A tyrosine on a loop of the target, with the binder's helices gathered against it, is the landmark of this site. The target is an NLI interacting factor-like phosphatase from Planctomycetia, and the binder is a 73-residue minibinder. Every structure and outcome here is computed, and none comes from a laboratory measurement.

Target sequence: MVYLRPYLAEFLEQTSQLFKLALWSSSSPDYVEAIVSQIIPASVSLEFAWSRDRCITRFDPEWQSYYYVKDLRKVKRYGYDLNRTLIVDDTPRKVERNYGNAIYVTPWYGDDRQDNELRRLAAYLPKFCEAPNLRRIEKRNWKNREY

Starting binder: MSKEEKMFREFRKEFMKLLEENPGADPEEKRKLFEKLFRKLAKKYGFKENDQDLKDDFAEMFLGVDDLLFPKN

Computed backbone of the complex, before any changes:
Amino acid sequence: MVYLRPYLAEFLEQTSQLFKLALWSSSSPDYVEAIVSQIIPASVSLEFAWSRDRCITRFDPEWQSYYYVKDLRKVKRYGYDLNRTLIVDDTPRKVERNYGNAIYVTPWYGDDRQDNELRRLAAYLPKFCEAPNLRRIEKRNWKNREY
Amino acid sequence: MSKEEKMFREFRKEFMKLLEENPGADPEEKRKLFEKLFRKLAKKYGFKENDQDLKDDFAEMFLGVDDLLFPKN
């Protein structure tokens, strides 16, 4: 059973009005396929849905373990302008190679059923629609100022 | 039921209990609780404690946002 963060469907539907959307998860291909078929609203069209096999692997010498990184150069090679690309993730090291493209959300663990972060994010995102280089817009403190 | 499925059910139950016991935990503290419990149960069920694939699969029980966005205009 999968726990869905509050406002996920609303977020996807609202943001798809102003943005083309894609999914990129560090989980297995089978899981991503299930998300696309069972969770993504039928009204929402994805540019692509990528899984673990498109990530690169980095080693953490402190913990002697590896982790997956979503390197946006793969998105550029796929035909997208990185000046006009946002990536949303809850784990900063997964997006560590991305020069100003990242918006960080607080990880959600199913415990706060009143979580409204996706609603707040959907209200924030339209400010990027007219920016020729959205990498120049400060994003790190997006939750702390407009509410 | 496979040992992975048994581990997943126990993990979900115990992790939600840990969160109830730590209602003031910030996101980093919750991540540490997740990882500590994962390692404990991986050892109990005979999985590698540093199995990143399995850990990522367990983390996906809480579906949030893994999205790229490209302005249409």
């Amino acid at each position: 059973m999968v726990y869905l963060r509050p406002y996920l469907a609303e977020f996807l539907e609202q943001t798809s009005q102003l943005f083309k959307l894609a999914l990129w998860s560090s989980s297995s291909p089978d899981y991503v396929e299930a998300i696309v078929s069972q969770i993504i609203p039928a009204s929402v069209s994805l540019e692509f849905a990528w899984s673990r096999d498109r990530c690169i692997t980095r080693f953490d010498p402190e913990w002697q373990s590896y982790y997956y990184v979503k390197d946006l150069r793969k998105v550029k090679r796929y035909g997208y302008d990185l000046n006009r690309t946002l990536i949303v993730d809850d784990t900063p090291r997964k997006v560590e190679r991305n020069y100003g493209n990242a918006i960080y959300v607080t990880p959600w663990y199913g415990d706060d059923r009143q979580d409204n972060e996706l609603r707040r994010l959907a209200a924030y995102l339209p400010k990027f629609c007219e920016a020729p280089n959205l990498r120049r817009i400060e994003k790190r403190n997006w939750k702390n100022r407009e509410y | 039921m496979s040992k992975e499925e048994k581990m997943f059910r126990e993990f979900r139950k115990e992790f939600m209990k840990l969160l109830e016991e730590n209602p003031g935990a910030d996101p980093e503290e919750k991540r540490k609780l997740f990882e500590k419990l994962f390692r404990k149960l991986a050892k109990k069920y005979g999985f590698k404690e540093n199995d990143q694939d399995l850990k990522d699969d367990f983390a996906e029980m809480f579906l949030g946002v893994d999205d790229l966005l490209f302005p249409k205009n």

That tyrosine is the target's Tyr109. Beyond its helices, the binder runs through a loop into a strand that lies between target strands. Each swap changes a binder residue, and the partners it touches are the target's. Each variant is built on, and compared with, the best design so far: the incumbent.

## Positions 56 and 69

Would D56W+L69I be a stronger or a weaker candidate? Weaker, the prediction says. Asp56, in the third helix, only grazes the target, while the strand's Leu69 rests against the target's Phe19, Leu21 and Leu86. The variant cannot be placed reliably, so either the added bulk or the shifted branch could be responsible.

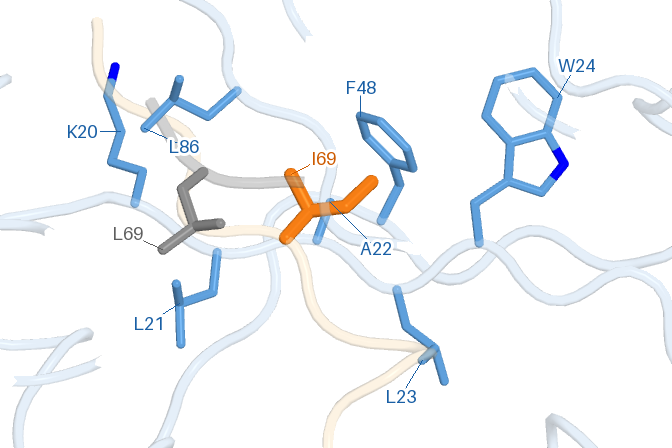
L69I overlaid on the earlier pose near Leu21 and Leu86, with the old side chain gray, the new one orange and target residues blue. Throughout, dashed lines are the polar contacts of just the one model drawn; some don't hold up in repeat predictions, and the text doesn't count them.

## Positions 53 and 65

Does D53W+V65K weaken or strengthen predicted binding? It weakens it greatly, leaving no dependable pose. The third helix's Asp53 forms a salt bridge with the target's Arg52, and the loop's Val65 sits against Phe11, Val88 and Leu118. Burying lysine among those hydrophobic groups is probably costly, though tryptophan may contribute too.

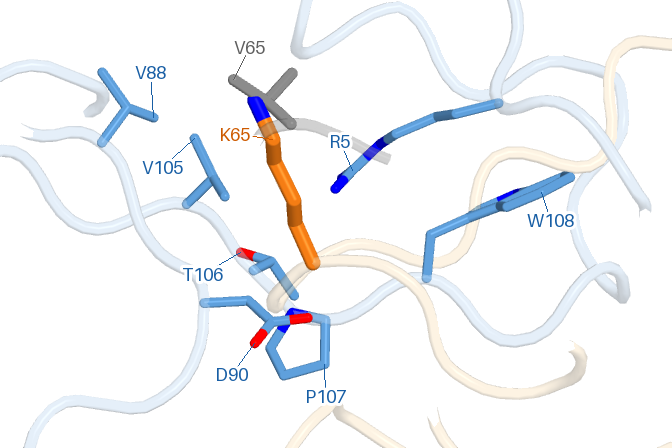
V65K overlaid on the earlier pose near Arg5, Val88 and Trp108.

## Position 52

True or false: Q52K is expected to outperform the incumbent? False; it falls far behind. Gln52, in the third helix, lies against the target's Tyr66 and Tyr68. Lysine yields no reliable pose, perhaps because nearby target arginines repel its charge.

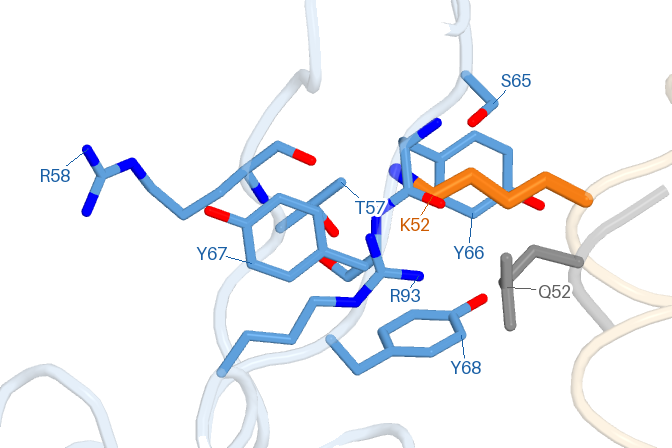
Q52K overlaid on the earlier pose near Tyr66, Tyr68 and Arg93.

## Position 62

Is F62L a help, a hindrance or neither? A predicted hindrance. The loop's Phe62 nestles among the target's Tyr3, Trp108, Tyr109 and Gly110. With leucine the placement becomes uncertain, suggesting that this aromatic cluster prefers a broad, flat ring.

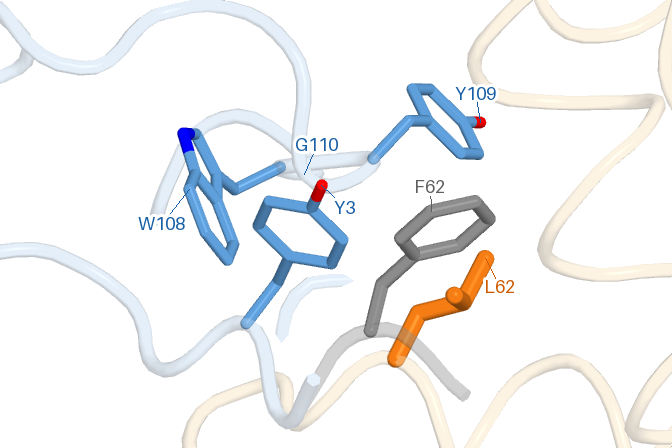
F62L beside Tyr3, Trp108, Tyr109 and Gly110.

## Position 31

Does R31M compromise binding? In the prediction, yes, and no trustworthy pose emerges. Arg31, in the second helix, merely brushes the target's Tyr109, so its contacts do not explain the loss.

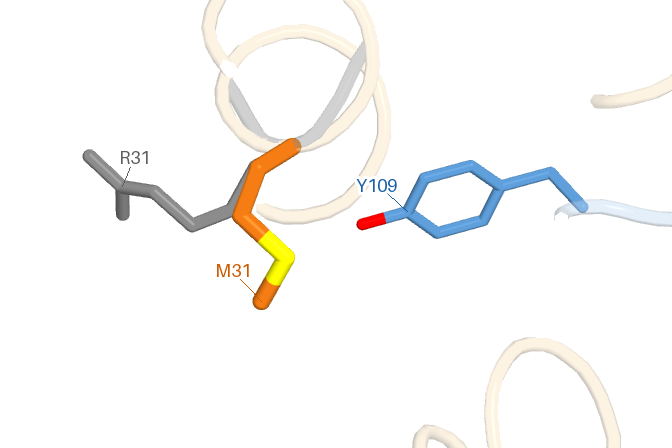
R31M overlaid on the earlier pose near Tyr109.

## Position 66

Would D66N make a stronger or a weaker candidate? Stronger, as modelled. The loop's Asp66 has a salt bridge to the target's Lys70 but sits close to the negative Asp89. Asparagine hydrogen-bonds to Lys70 and keeps the backbone bond to Trp24. Relieving the repulsion apparently outweighs losing the salt bridge, and this variant becomes the incumbent.

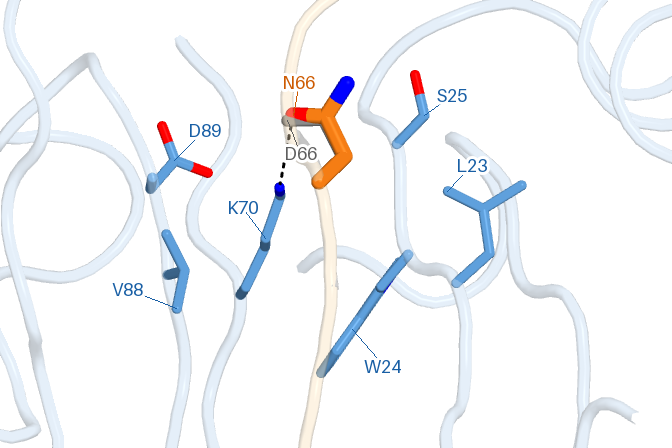
D66N beside Trp24, Lys70 and Asp89.

## Position 70

Does F70P strengthen or weaken the computed binding? It weakens it sharply, with no credible pose. The strand's Phe70 pairs its backbone with the target's Lys20 and presses against Phe48, Val75 and Tyr80. Proline lacks both the aromatic ring and a backbone NH, so it probably spoils packing and pairing together.

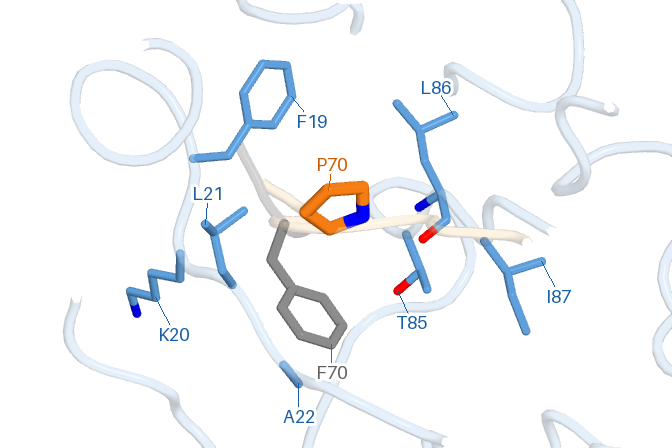
F70P overlaid on the earlier pose near Lys20, Thr85 and Leu86.

## Position 62 again

True or false: F62V should beat the incumbent? False; it is predicted to do far worse. Valine still touches the target's Trp108 and Tyr109 but loses Tyr3 and Gly110, and a new contact from the binder's Met61 to Tyr31 does not compensate. Smaller than leucine, it presumably fills the cluster even less well.

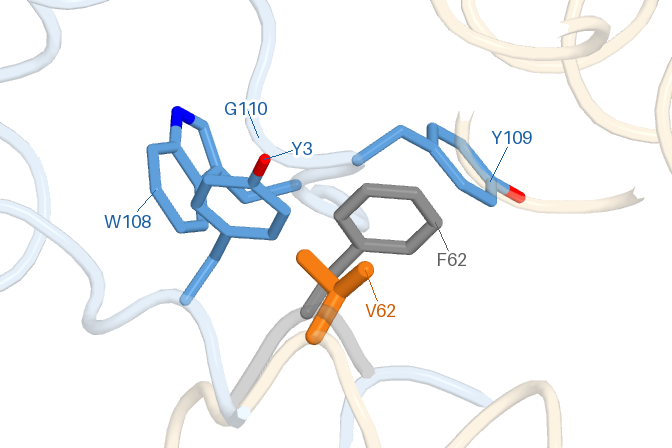
F62V beside Tyr3, Trp108, Tyr109 and Gly110.

## Position 72

What is the verdict on K72H: help, hindrance or neither? Neither, by the prediction. In the binder's tail, histidine keeps lysine's hydrogen bonds to the backbone of the target's Ser16 and Leu18, trading contact with Gln17 for Lys20. Those retained bonds may explain the tie, and Lys72 stays.

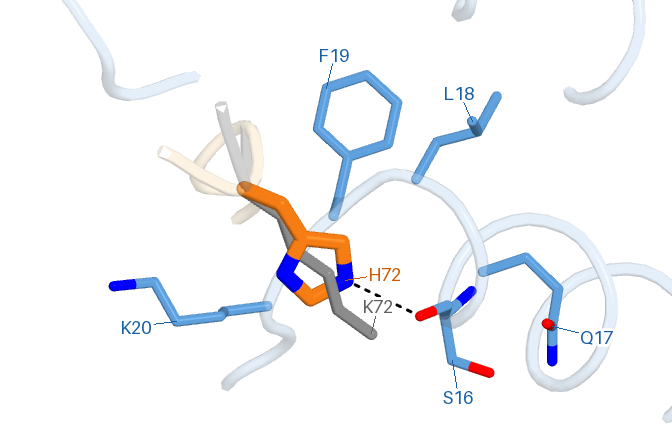
K72H beside Ser16, Gln17, Leu18 and Lys20.

## Position 63

Does L63I compromise binding? No, predicted binding is intact. This loop residue keeps its backbone bonds to the target's Tyr3 and Arg5. Isoleucine loses Leu8 and Ile39 but still meets Val2, Leu4 and Ile35, which seems sufficient. With nothing gained overall, leucine stays.

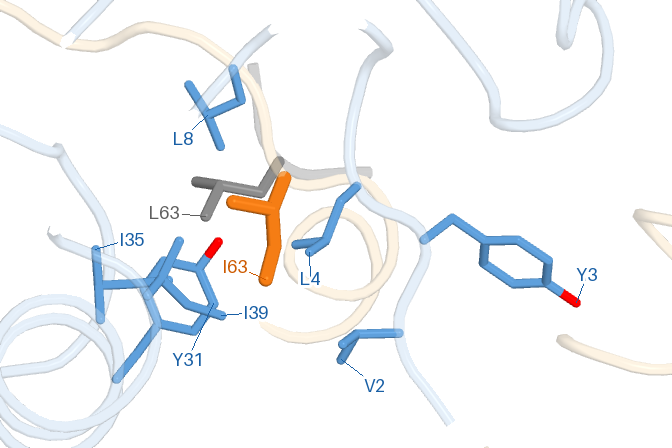
L63I among Leu4, Leu8, Ile35 and Ile39.

## Positions 56 and 57

Would D56N+D57N be a stronger or a weaker candidate? Much weaker, the modelling suggests. In the incumbent's third helix, Asp56 hydrogen-bonds to the target's Ser26, and Asp57 pairs with Arg52. That salt bridge disappears as Asn56 turns to Tyr109 and Asn57 to Ser26 and Lys94. Negative charge seems useful here, though the swaps cannot be judged separately.

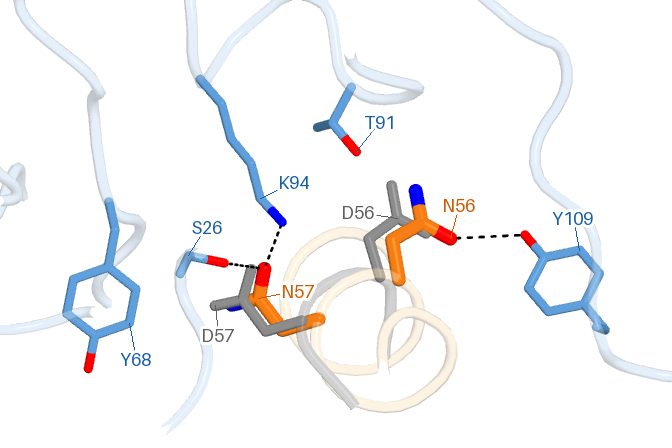
D56N+D57N near Ser26, Lys94 and Tyr109, with the old binder overlaid on the new pose.

## Position 56

Does D56E weaken or strengthen binding? Neither; the prediction holds steady. Glutamate preserves the hydrogen bond to the target's Ser26 and reaches Lys94 and Tyr68, while the binder's Asp53 loses its packing on Tyr68. Either acid appears acceptable, and the incumbent remains.

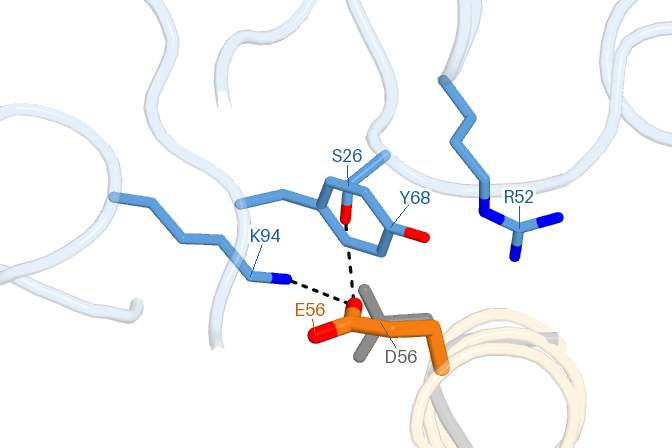
D56E beside Ser26, Tyr68 and Lys94.

## Positions 27 and 62

True or false: P27L+F62M is predicted to surpass the incumbent? False, by a wide margin, and its pose is unreliable. Pro27, in the second helix, only skims the target's Pro107 and Tyr109. Losing the Phe62 ring is the likelier cause given the earlier swaps there, but Leu27 cannot be cleared.

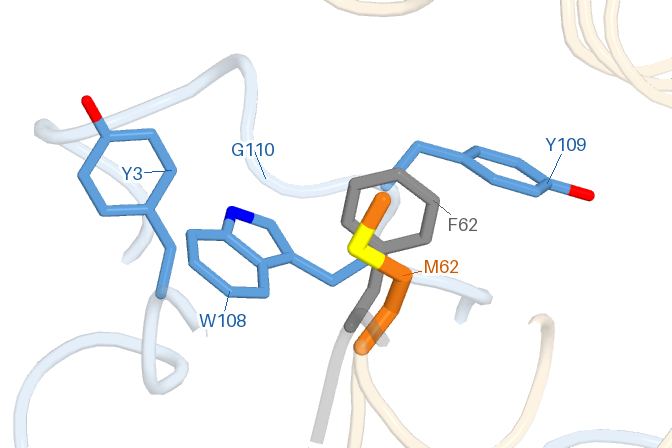
F62M beside Tyr3, Trp108, Tyr109 and Gly110.

## Position 67

Does D67G count as a help, a hindrance or neither? A predicted help. Both residues bond to the target's Val88 through the strand backbone, so glycine may simply remove a charge from largely hydrophobic surroundings. The binder's Asn66 also shifts, leaving Ser25 and Lys70 for Asp89 and the backbone of Asp90. This variant is the new incumbent.

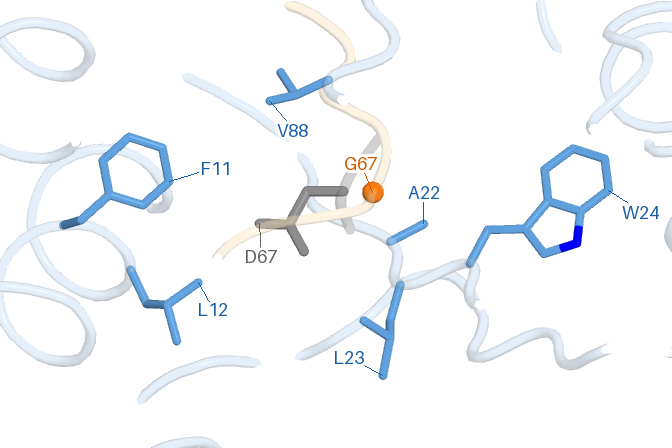
D67G near Phe11, Leu23 and Val88.

## Position 16

Does M16L compromise binding? Yes, as computed. Met16, in the first helix, spans the target's Tyr3, Gly110 and Asp111, whereas leucine touches only Tyr3. Methionine's longer, flexible chain seems to suit the gap better.

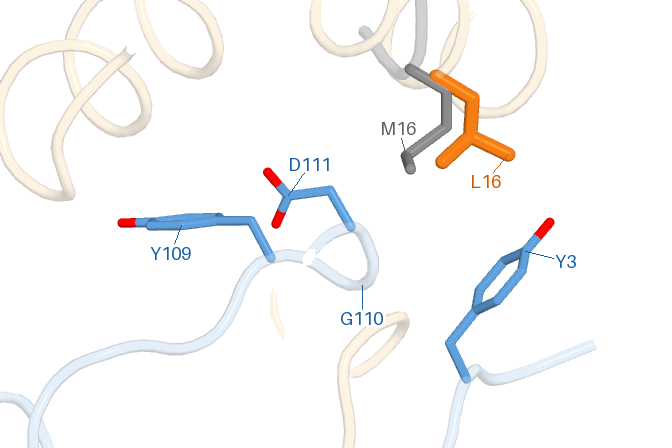
M16L near Tyr3, Gly110 and Asp111.

## Positions 27 and 53

Would P27V+D53G be a stronger or a weaker candidate? Stronger, in the prediction. Val27 settles against the target's Thr106 and Pro107. Gly53 keeps its backbone bond to Arg52 but gives up the salt bridge and the Tyr68 contacts. Meanwhile the binder's Gln52 gains Tyr66 and Tyr67, and Asp56 pairs with Lys94. The helices may seat better, though neither swap alone earns the credit. Both carry forward.

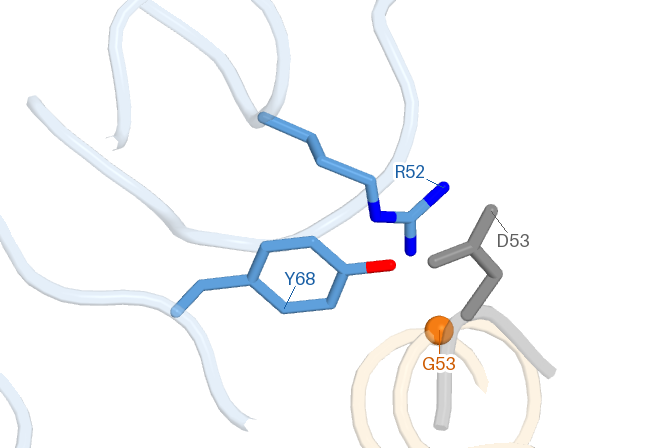
D53G beside Arg52 and Tyr68.

## Position 63 again

Does L63I weaken or strengthen this incumbent's predicted binding? Neither. Isoleucine again loses the target's Leu8 and Ile39 while holding Leu4, Ile35 and the backbone bonds, and it adds Val2. The pocket seems to accept either shape, so leucine remains.

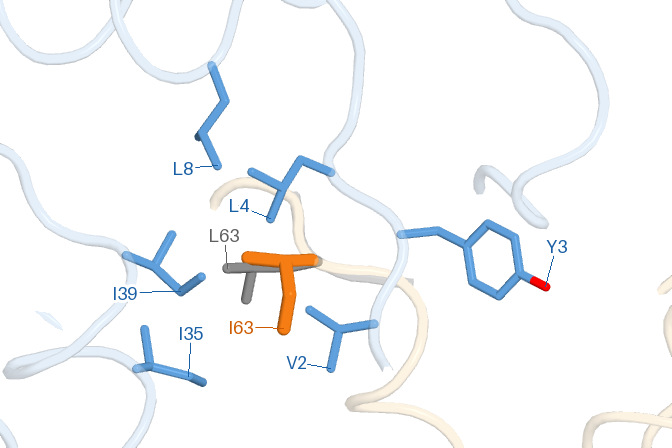
L63I among Val2, Leu4, Leu8 and Ile35.

## Positions 57 and 69

True or false: D57E+L69S should outperform the incumbent? False; it is predicted to underperform. Glu57 retains the salt bridge to the target's Arg52 but loses Ser28 and Tyr31. Ser69 keeps its backbone pairing but no longer packs against Leu21 or Leu86. Either loss could matter, so both swaps are dropped.

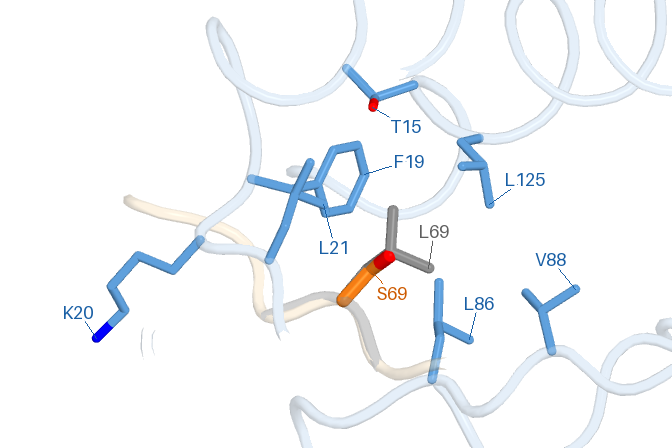
L69S near Phe19, Leu21 and Leu86.

## What this target wants

The best design combines P27V+D53G+D66N+D67G and is predicted to bind far better than the start, with a confidently modelled interface.

Final binder: MSKEEKMFREFRKEFMKLLEENPGADVEEKRKLFEKLFRKLAKKYGFKENDQGLKDDFAEMFLGVNGLLFPKN

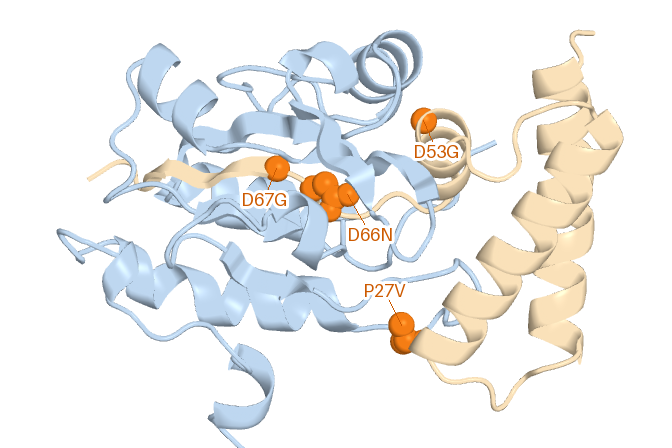
The final complex, with the target pale blue, the binder pale orange and the changed side chains as orange spheres.

The predictions favor a binder strand paired by backbone bonds to the target, with hydrophobic Leu68, Leu69 and Phe70 packed alongside and no proline at 70. Leading into it, they favor phenylalanine at binder position 62, leucine or isoleucine at 63, and probably a nonpolar residue at 65. Neutral asparagine at 66 and glycine at 67 both do better than aspartate.

In the helices, the predictions favor Met16, Arg31, glutamine over lysine at 52, and Val27 together with Gly53. Acids at 56 and 57 appear to suit the target's Lys94 and Arg52. The main things to avoid are losing the aromatic ring at 62, putting negative charge beside the target's Asp89, and neutralizing 56 and 57 together.